# Side-chain requirements of a nanobody interface with a DUF3168 protein

The target was a DUF3168 domain-containing protein from Bacteroidaceae, and the sequence used may represent a single domain of it.

Target sequence: MNSTLKVFQFIKETLLGNEAISNKVAQHVFPISVLREVPLPYIIYNPSYTGKDDSKDGIFERSVTIDFYAFSDNMDGAIELISEIEKAFSNIEGTEYFPVSDSETESWSFSEEDKVYGGIITINLKTD

The site lay across several β-strands and an adjacent helix, and the starting binder was a nanobody of 121 residues.

Starting sequence: QVQLVESGGGSVQAGGSLRLSCAASGYTDNIFKYAWFRQAPGKGDERVAVIHVDFGFTNYADSVKGRFTISQDNAKNTVYLQMNSLKPEDTALYYCASVVAYEDEIPEWNWGQGTQVTVSS

Computed backbone of the complex, before any changes:
Amino acid sequence: MNSTLKVFQFIKETLLGNEAISNKVAQHVFPISVLREVPLPYIIYNPSYTGKDDSKDGIFERSVTIDFYAFSDNMDGAIELISEIEKAFSNIEGTEYFPVSDSETESWSFSEEDKVYGGIITINLKTD
Amino acid sequence: QVQLVESGGGSVQAGGSLRLSCAASGYTDNIFKYAWFRQAPGKGDERVAVIHVDFGFTNYADSVKGRFTISQDNAKNTVYLQMNSLKPEDTALYYCASVVAYEDEIPEWNWGQGTQVTVSS
Repeated sequence: MNSTLKVFQFIKETLLGNEAISNKVAQHVFPISVLREVPLPYIIYNPSYTGKDDSKDGIFERSVTIDFYAFSDNMDGAIELISEIEKAFSNIEGTEYFPVSDSETESWSFSEEDKVYGGIITINLKTD
Repeated sequence: QVQLVESGGGSVQAGGSLRLSCAASGYTDNIFKYAWFRQAPGKGDERVAVIHVDFGFTNYADSVKGRFTISQDNAKNTVYLQMNSLKPEDTALYYCASVVAYEDEIPEWNWGQGTQVTVSS
């Protein structure tokens, strides 16, 4: 299994293995945008490399940025999901991933037309 | 796959404004975020602003909060950086970047060539 598939599995297992998250969203965590209607609340996640790779030859260290989008039918639900995602990815001891202290803070949105509250948190991880 | 072309750079006095543009072409359907980065002489890259295509979430470096605004026009596949209250410290090569979402791969950033911004006192 290549390292890319391991990252996607790690993200999904970390989300669904967290009881506070899975009790709220059940199995509704998706690696890209949802193509069909899914009941609120749900989570979308998108990993990417953090920036340009300027590591030196012979030793390769790359940071992975994960953007988590949490959607809920109320503001408290979106806030709680974002908070639980942050906690889940701060407590990843025993994995090959390490949280970076400069993780970006969340941004919030409300669709008045659709009555959907959205939040994003961006979490940076290093691999060993 | 994605080509990014920046424009709008130039020289301006401190306190002035500039608006940078970045036009995306090629495989643009699944771009999930754009960013503006800058590199000042003798310094590393700084991610200045990010916009997430869906829902329009934005984030800014602390050094530019309240002065810079990132925005997008999806009909034109174009992202903008409005830079107000410019300071000499904002002098840098500014370049646009984008990321395409994949299910089975961690994507690399796609980079533009950059546009120079010079702010004189």

Residues were numbered sequentially along each chain, without an antibody numbering scheme. All structures and changes in binding were computational predictions, and none was measured.

In the starting model, the binder's CDR2 loop covered the strand surface around target Tyr69, Phe71 and Ile120, while CDR1 met target Asn46 and Asp67. CDR3 ran along target Ser48 to Gly51 and reached the helix at Thr4 and Val7. Each candidate was made from the best design so far and compared with it.

## CDR1 and CDR2 around target Asp67

F32Y+Y102I, placed in the starting design, appeared favorable to predicted binding. In CDR1, Tyr32 kept the phenylalanine's contact with target Asn46 and added a hydrogen bond to target Asp67. In CDR3, Ile102 grazed target Phe8, as the tyrosine had, and also Ile32, while binder Asp104 came to rest against target Leu5. Neither mutation was tested alone, and both were carried forward.

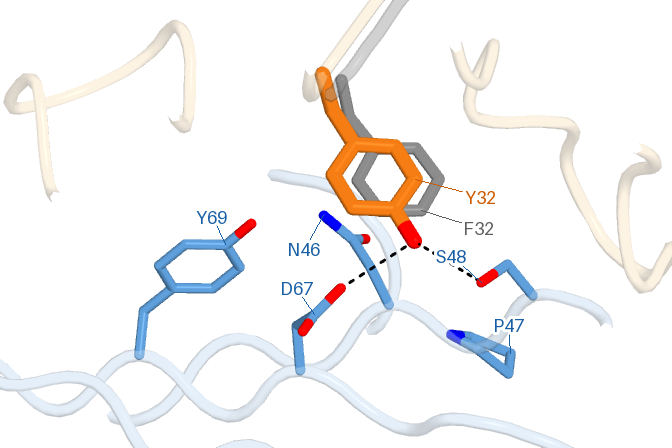
F32Y beside target Asn46 and Asp67, with the old side chain in gray, the new one in orange and target residues in blue. In every panel, a dashed line is a polar contact in that particular model; the text goes by what most predictions agree on, which may be fewer bonds.

The predicted binding outlook for H52Y was strongly negative. His52 in CDR2 had lain against target Asp67, Tyr69 and Ile120, hydrogen bonding to Tyr69. Tyrosine kept these neighbors but bonded to Asp67 and Thr122 instead. Despite added CDR3 contacts, binder Lys33 lost a hydrogen bond to target Ser48, binder Arg47 a salt bridge to target Glu104, and binder Asp104 its contact with Leu5. The larger ring may have displaced the surrounding polar network.

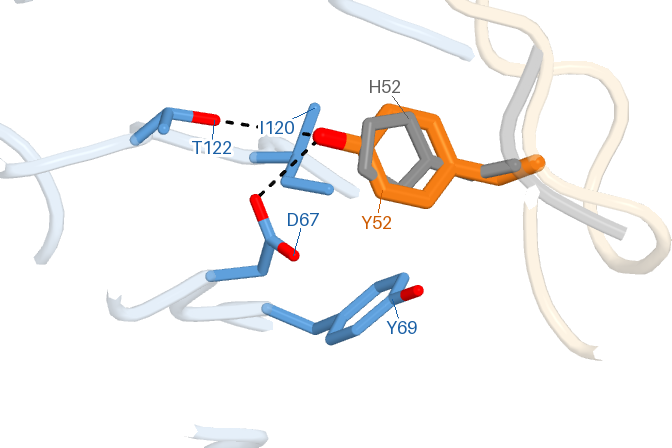
H52Y among target Asp67, Tyr69, Ile120 and Thr122.

## CDR3 along the strand and helix

The binder carrying P107L+E108Q was predicted to fall far short of the best design so far. Binder Pro107 had rested on target Ser48 and shared a backbone hydrogen bond with Tyr49, while binder Glu108 contacted Tyr49 and formed a salt bridge with target Arg62. The candidate could not be placed reliably, perhaps because of the added bulk, the lost charge or both.

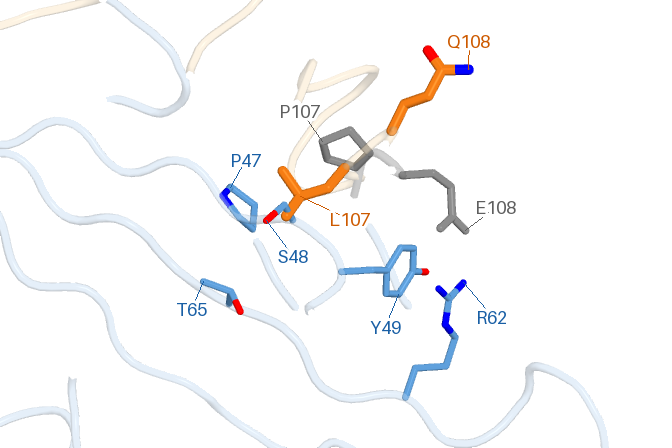
P107L+E108Q laid onto the earlier pose, near target Ser48, Tyr49 and Arg62.

E108W+W109Q was read as a large loss in predicted affinity. It removed the same salt bridge, together with the Trp109 side chain, which had covered target Gly51 and hydrogen bonded to the backbone of Tyr49 and Thr50. No dependable pose emerged, suggesting that a tryptophan one position earlier could not stand in for the original pair.

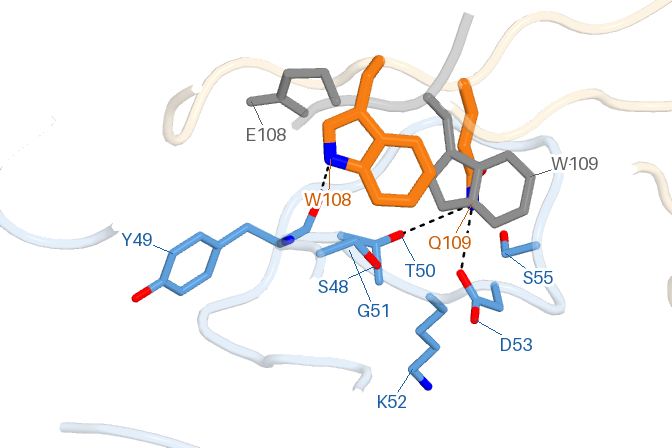
E108W+W109Q along target Ser48 to Lys52.

Against the best design so far, V99K+D104V was computed to bind much more weakly. Binder Val99 had only brushed target Ser48, and Asp104 had contacted target Leu5. These modest contacts did not explain why the candidate lacked a well-defined pose.

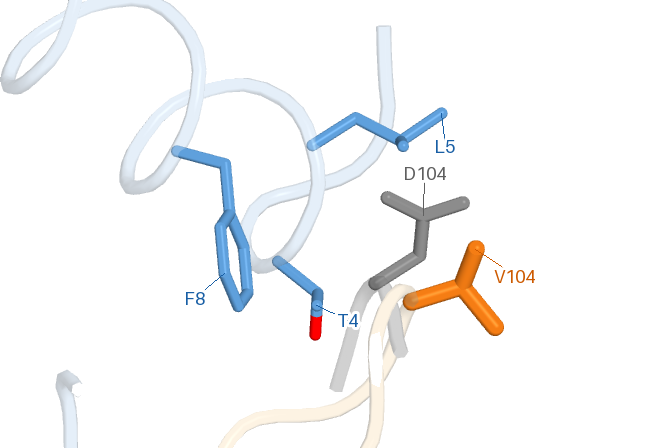
D104V near target Thr4, Leu5 and Phe8.

What I102V did to predicted binding was essentially nothing. Valine skimmed target Phe8 and Ile32 as isoleucine had, and binder Glu103 settled against Ile32. The extra carbon of isoleucine seemed to matter little at this peripheral position, and Ile102 was retained.

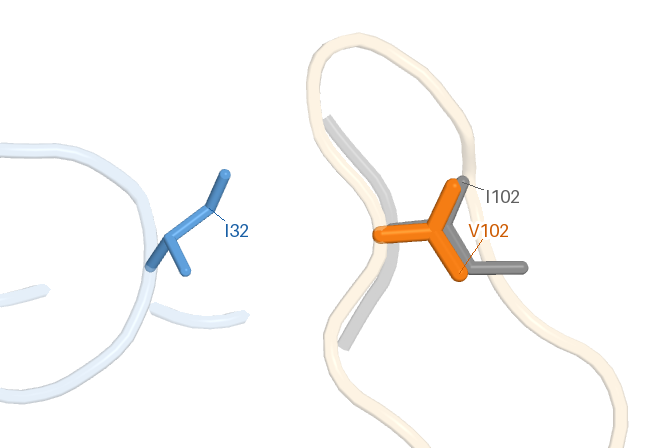
I102V beside target Ile32.

## The strand surface and the neighboring helix

H52L+D104Y appeared highly unfavorable to predicted binding. Leucine could not reproduce the hydrogen bond from His52 to target Tyr69, and tyrosine introduced a bulky ring where Asp104 had met target Leu5. The resulting pose was uncertain, and the two effects could not be separated.

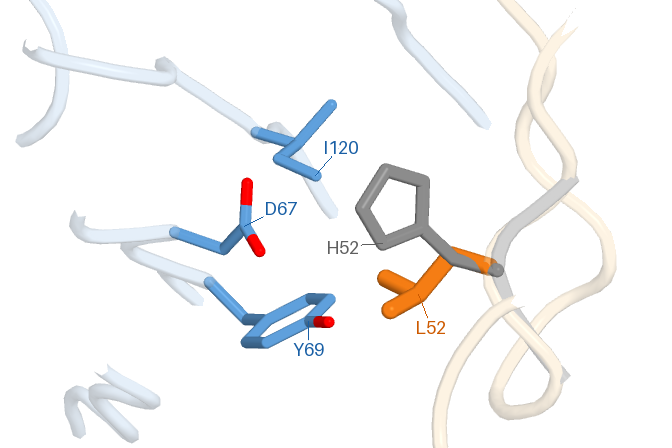
H52L laid onto the earlier pose, with target Asp67, Tyr69 and Ile120.

For K33R+D104G, the modelled binding outlook was much poorer. Binder Lys33 had linked target Asp67 and Ser48 through a salt bridge and a hydrogen bond. Arginine kept the charge but changed its size and geometry, while glycine removed the side chain beside target Leu5 and may have loosened CDR3. Either could explain the lack of a reliable pose.

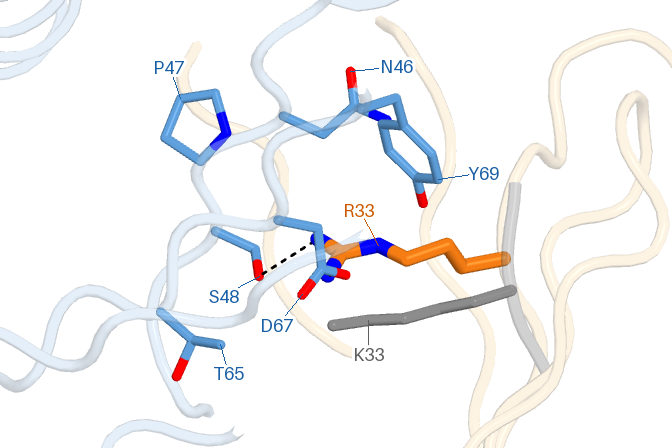
K33R near target Asn46, Ser48 and Asp67.

The binder carrying F55L greatly underperformed the best design so far in predicted binding. Phe55 in CDR2 had lain against target Phe71, Ser109, Ser111, Val116 and Gly118, whereas the leucine candidate had no trustworthy placement. Hydrophobicity alone was apparently insufficient, and this patch may require a broad, flat ring.

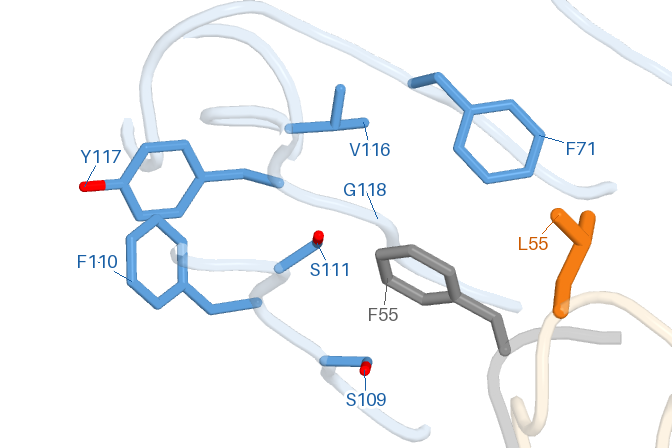
F55L near target Phe71, Ser109, Ser111 and Val116.

The prediction for D104V+I106S pointed to a large loss in affinity. Binder Ile106 had bridged the target's helix, at Thr4 and Val7, and its strand, at Ser48 and Tyr49. A small, polar serine would probably fill that space poorly. However, the new pose was unresolved, and D104V, beside target Leu5, had also featured in an earlier large loss.

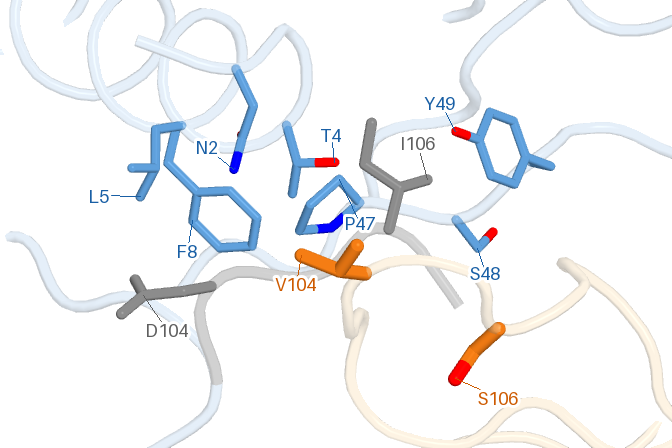
D104V+I106S laid onto the earlier pose, near target Thr4, Leu5, Ser48 and Tyr49.

## The margins near target Ile32, Thr105 and Leu5

E103F and the best design so far were equivalent in predicted binding. Phenylalanine made fuller contact with target Ile32 than the CDR3 glutamate had, but extra hydrophobic contact at this margin brought no evident benefit. Glu103 was kept.

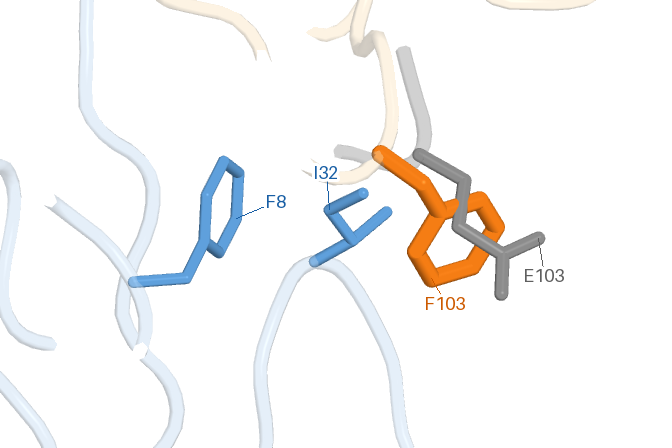
E103F beside target Phe8 and Ile32.

The effect of N59L+I102V was to reduce predicted binding sharply. Asn59 in CDR2 had lightly touched target Glu104 and Thr105, whereas leucine pressed against Thr105 and Ile120. The binder shifted, Val102 made no steady contact, and the polar links from binder Tyr32, Lys33 and Arg47 to target Asp67, Ser48 and Glu104, respectively, disappeared. Because I102V alone had been neutral, the likelier cause was N59L, by itself or in combination.

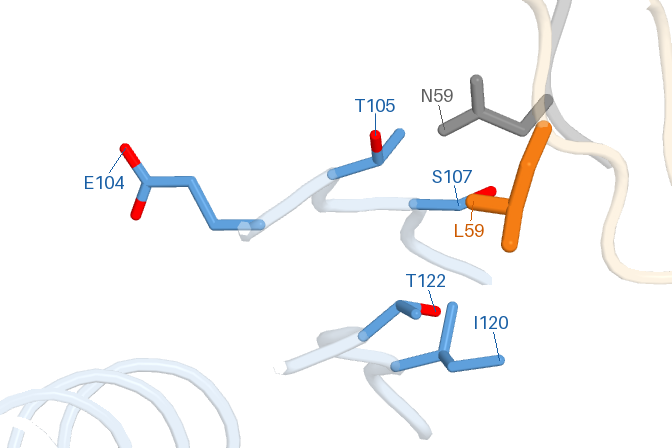
N59L near target Glu104, Thr105 and Ile120.

A101V seemed unfavorable to binding in the model. Both alanine and valine at this CDR3 position contacted target Ile32, but binder Asp104 lost its contact with target Leu5. The branched side chain may have nudged the loop away from the helix.

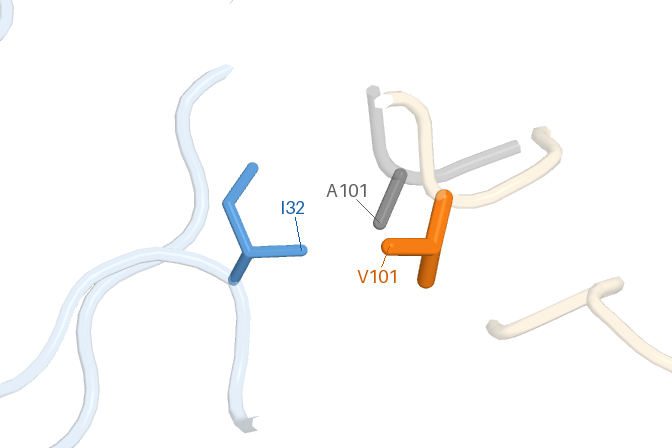
A101V beside target Ile32.

The predicted binding outlook for D104E was neutral. Aspartate had rested on target Leu5, while the longer glutamate only grazed Thr4, Leu5 and Phe8. Close contact with Leu5 thus seemed dispensable, at least with the charge preserved, and was probably not the whole explanation for A101V. Asp104 was retained.

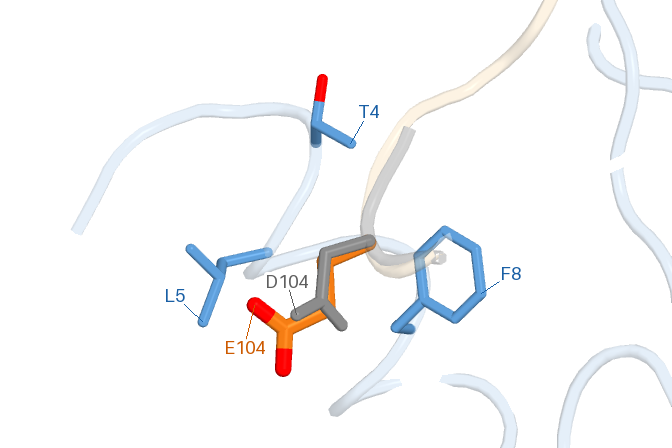
D104E near target Thr4, Leu5 and Phe8.

## The strands bearing target Pro47 and Tyr69

The binder carrying P107G was predicted to outperform the best design so far. Glycine gave up the proline's contact with target Ser48, kept the backbone hydrogen bond with Tyr49 and added another with Pro47. Unlike proline, glycine has a backbone NH to donate, and this, with its flexibility, probably let CDR3 pair more fully with the strand. The mutation was carried forward.

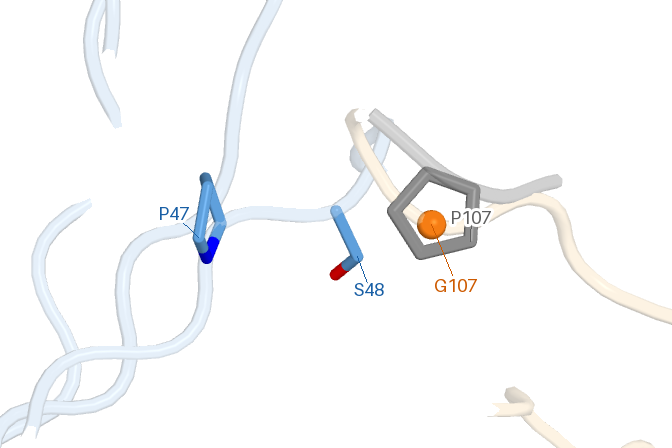
P107G beside target Pro47 and Ser48.

Y32K was read as a loss in predicted affinity. In the design carrying Gly107, binder Tyr32 still lay against target Asn46 but no longer hydrogen bonded to Asp67. Lysine made only glancing contact with target Ile32, Ser33 and Asn46. A new contact between binder Val99 and target Ser48 apparently did not make up for the missing ring.

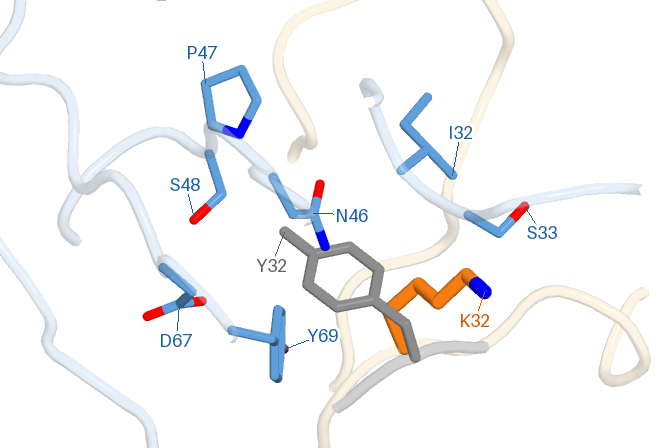
Y32K near target Ile32, Ser33, Asn46 and Asp67.

Compared with the best design so far, F57Q was computed to bind far more weakly. Phe57 in CDR2 had covered target Tyr69, Ser107 to Ser109 and Gly118 to Ile120, where the glycines probably left room for a ring to lie close to the backbone. Flexible, polar glutamine seemed ill suited to that surface, and no convincing pose was obtained.

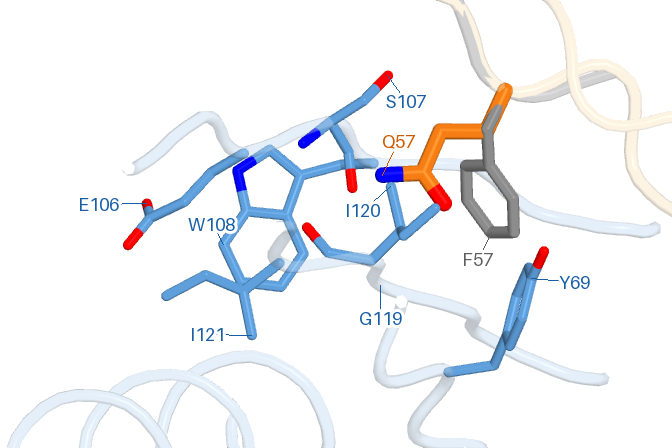
F57Q laid onto the earlier pose, near target Tyr69, Ser107, Trp108 and Ile120.

## The interface as a whole

The best design overall carried F32Y+Y102I+P107G. It was predicted to bind far better than the starting nanobody, although confidence in its modelled interface was moderate.

Final sequence: QVQLVESGGGSVQAGGSLRLSCAASGYTDNIYKYAWFRQAPGKGDERVAVIHVDFGFTNYADSVKGRFTISQDNAKNTVYLQMNSLKPEDTALYYCASVVAIEDEIGEWNWGQGTQVTVSS

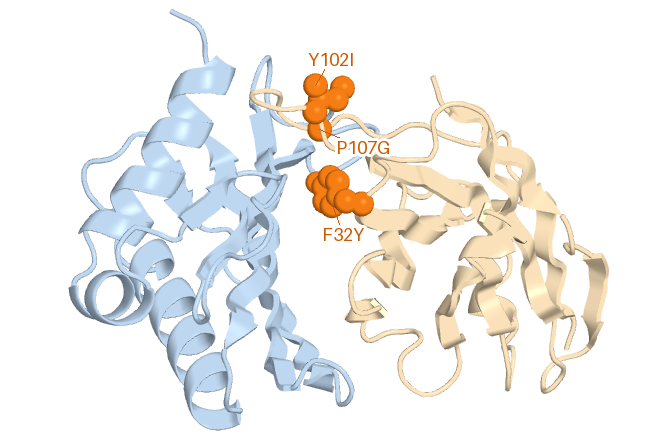
The final complex, with the target in pale blue, the binder in pale orange and the side chains changed by F32Y+Y102I+P107G as orange spheres.

On the strand surface, the predictions favored aromatic rings at binder positions 55 and 57, against target Phe71 and the patch around Gly118 and Gly119. Around target Asp67, they favored a compact, hydrogen-bonding histidine at binder position 52 and an aromatic residue at 32. Binder Lys33 supplied the salt bridge there, although it was never varied alone.

In CDR3, the predictions favored glycine over proline at 107, with its backbone paired to target Pro47 and Tyr49. They also supported keeping hydrophobic Ile106 between helix and strand, Glu108 beside target Tyr49, Trp109 over target Gly51 and an acidic residue at 104, though the losses at these positions all came from paired mutations.

Binder positions 102 and 103 tolerated the single substitutions tried. The predictions argued against added bulk at 52 or 101, probably against leucine at 59, and against giving up the rings at 32, 55 or 57.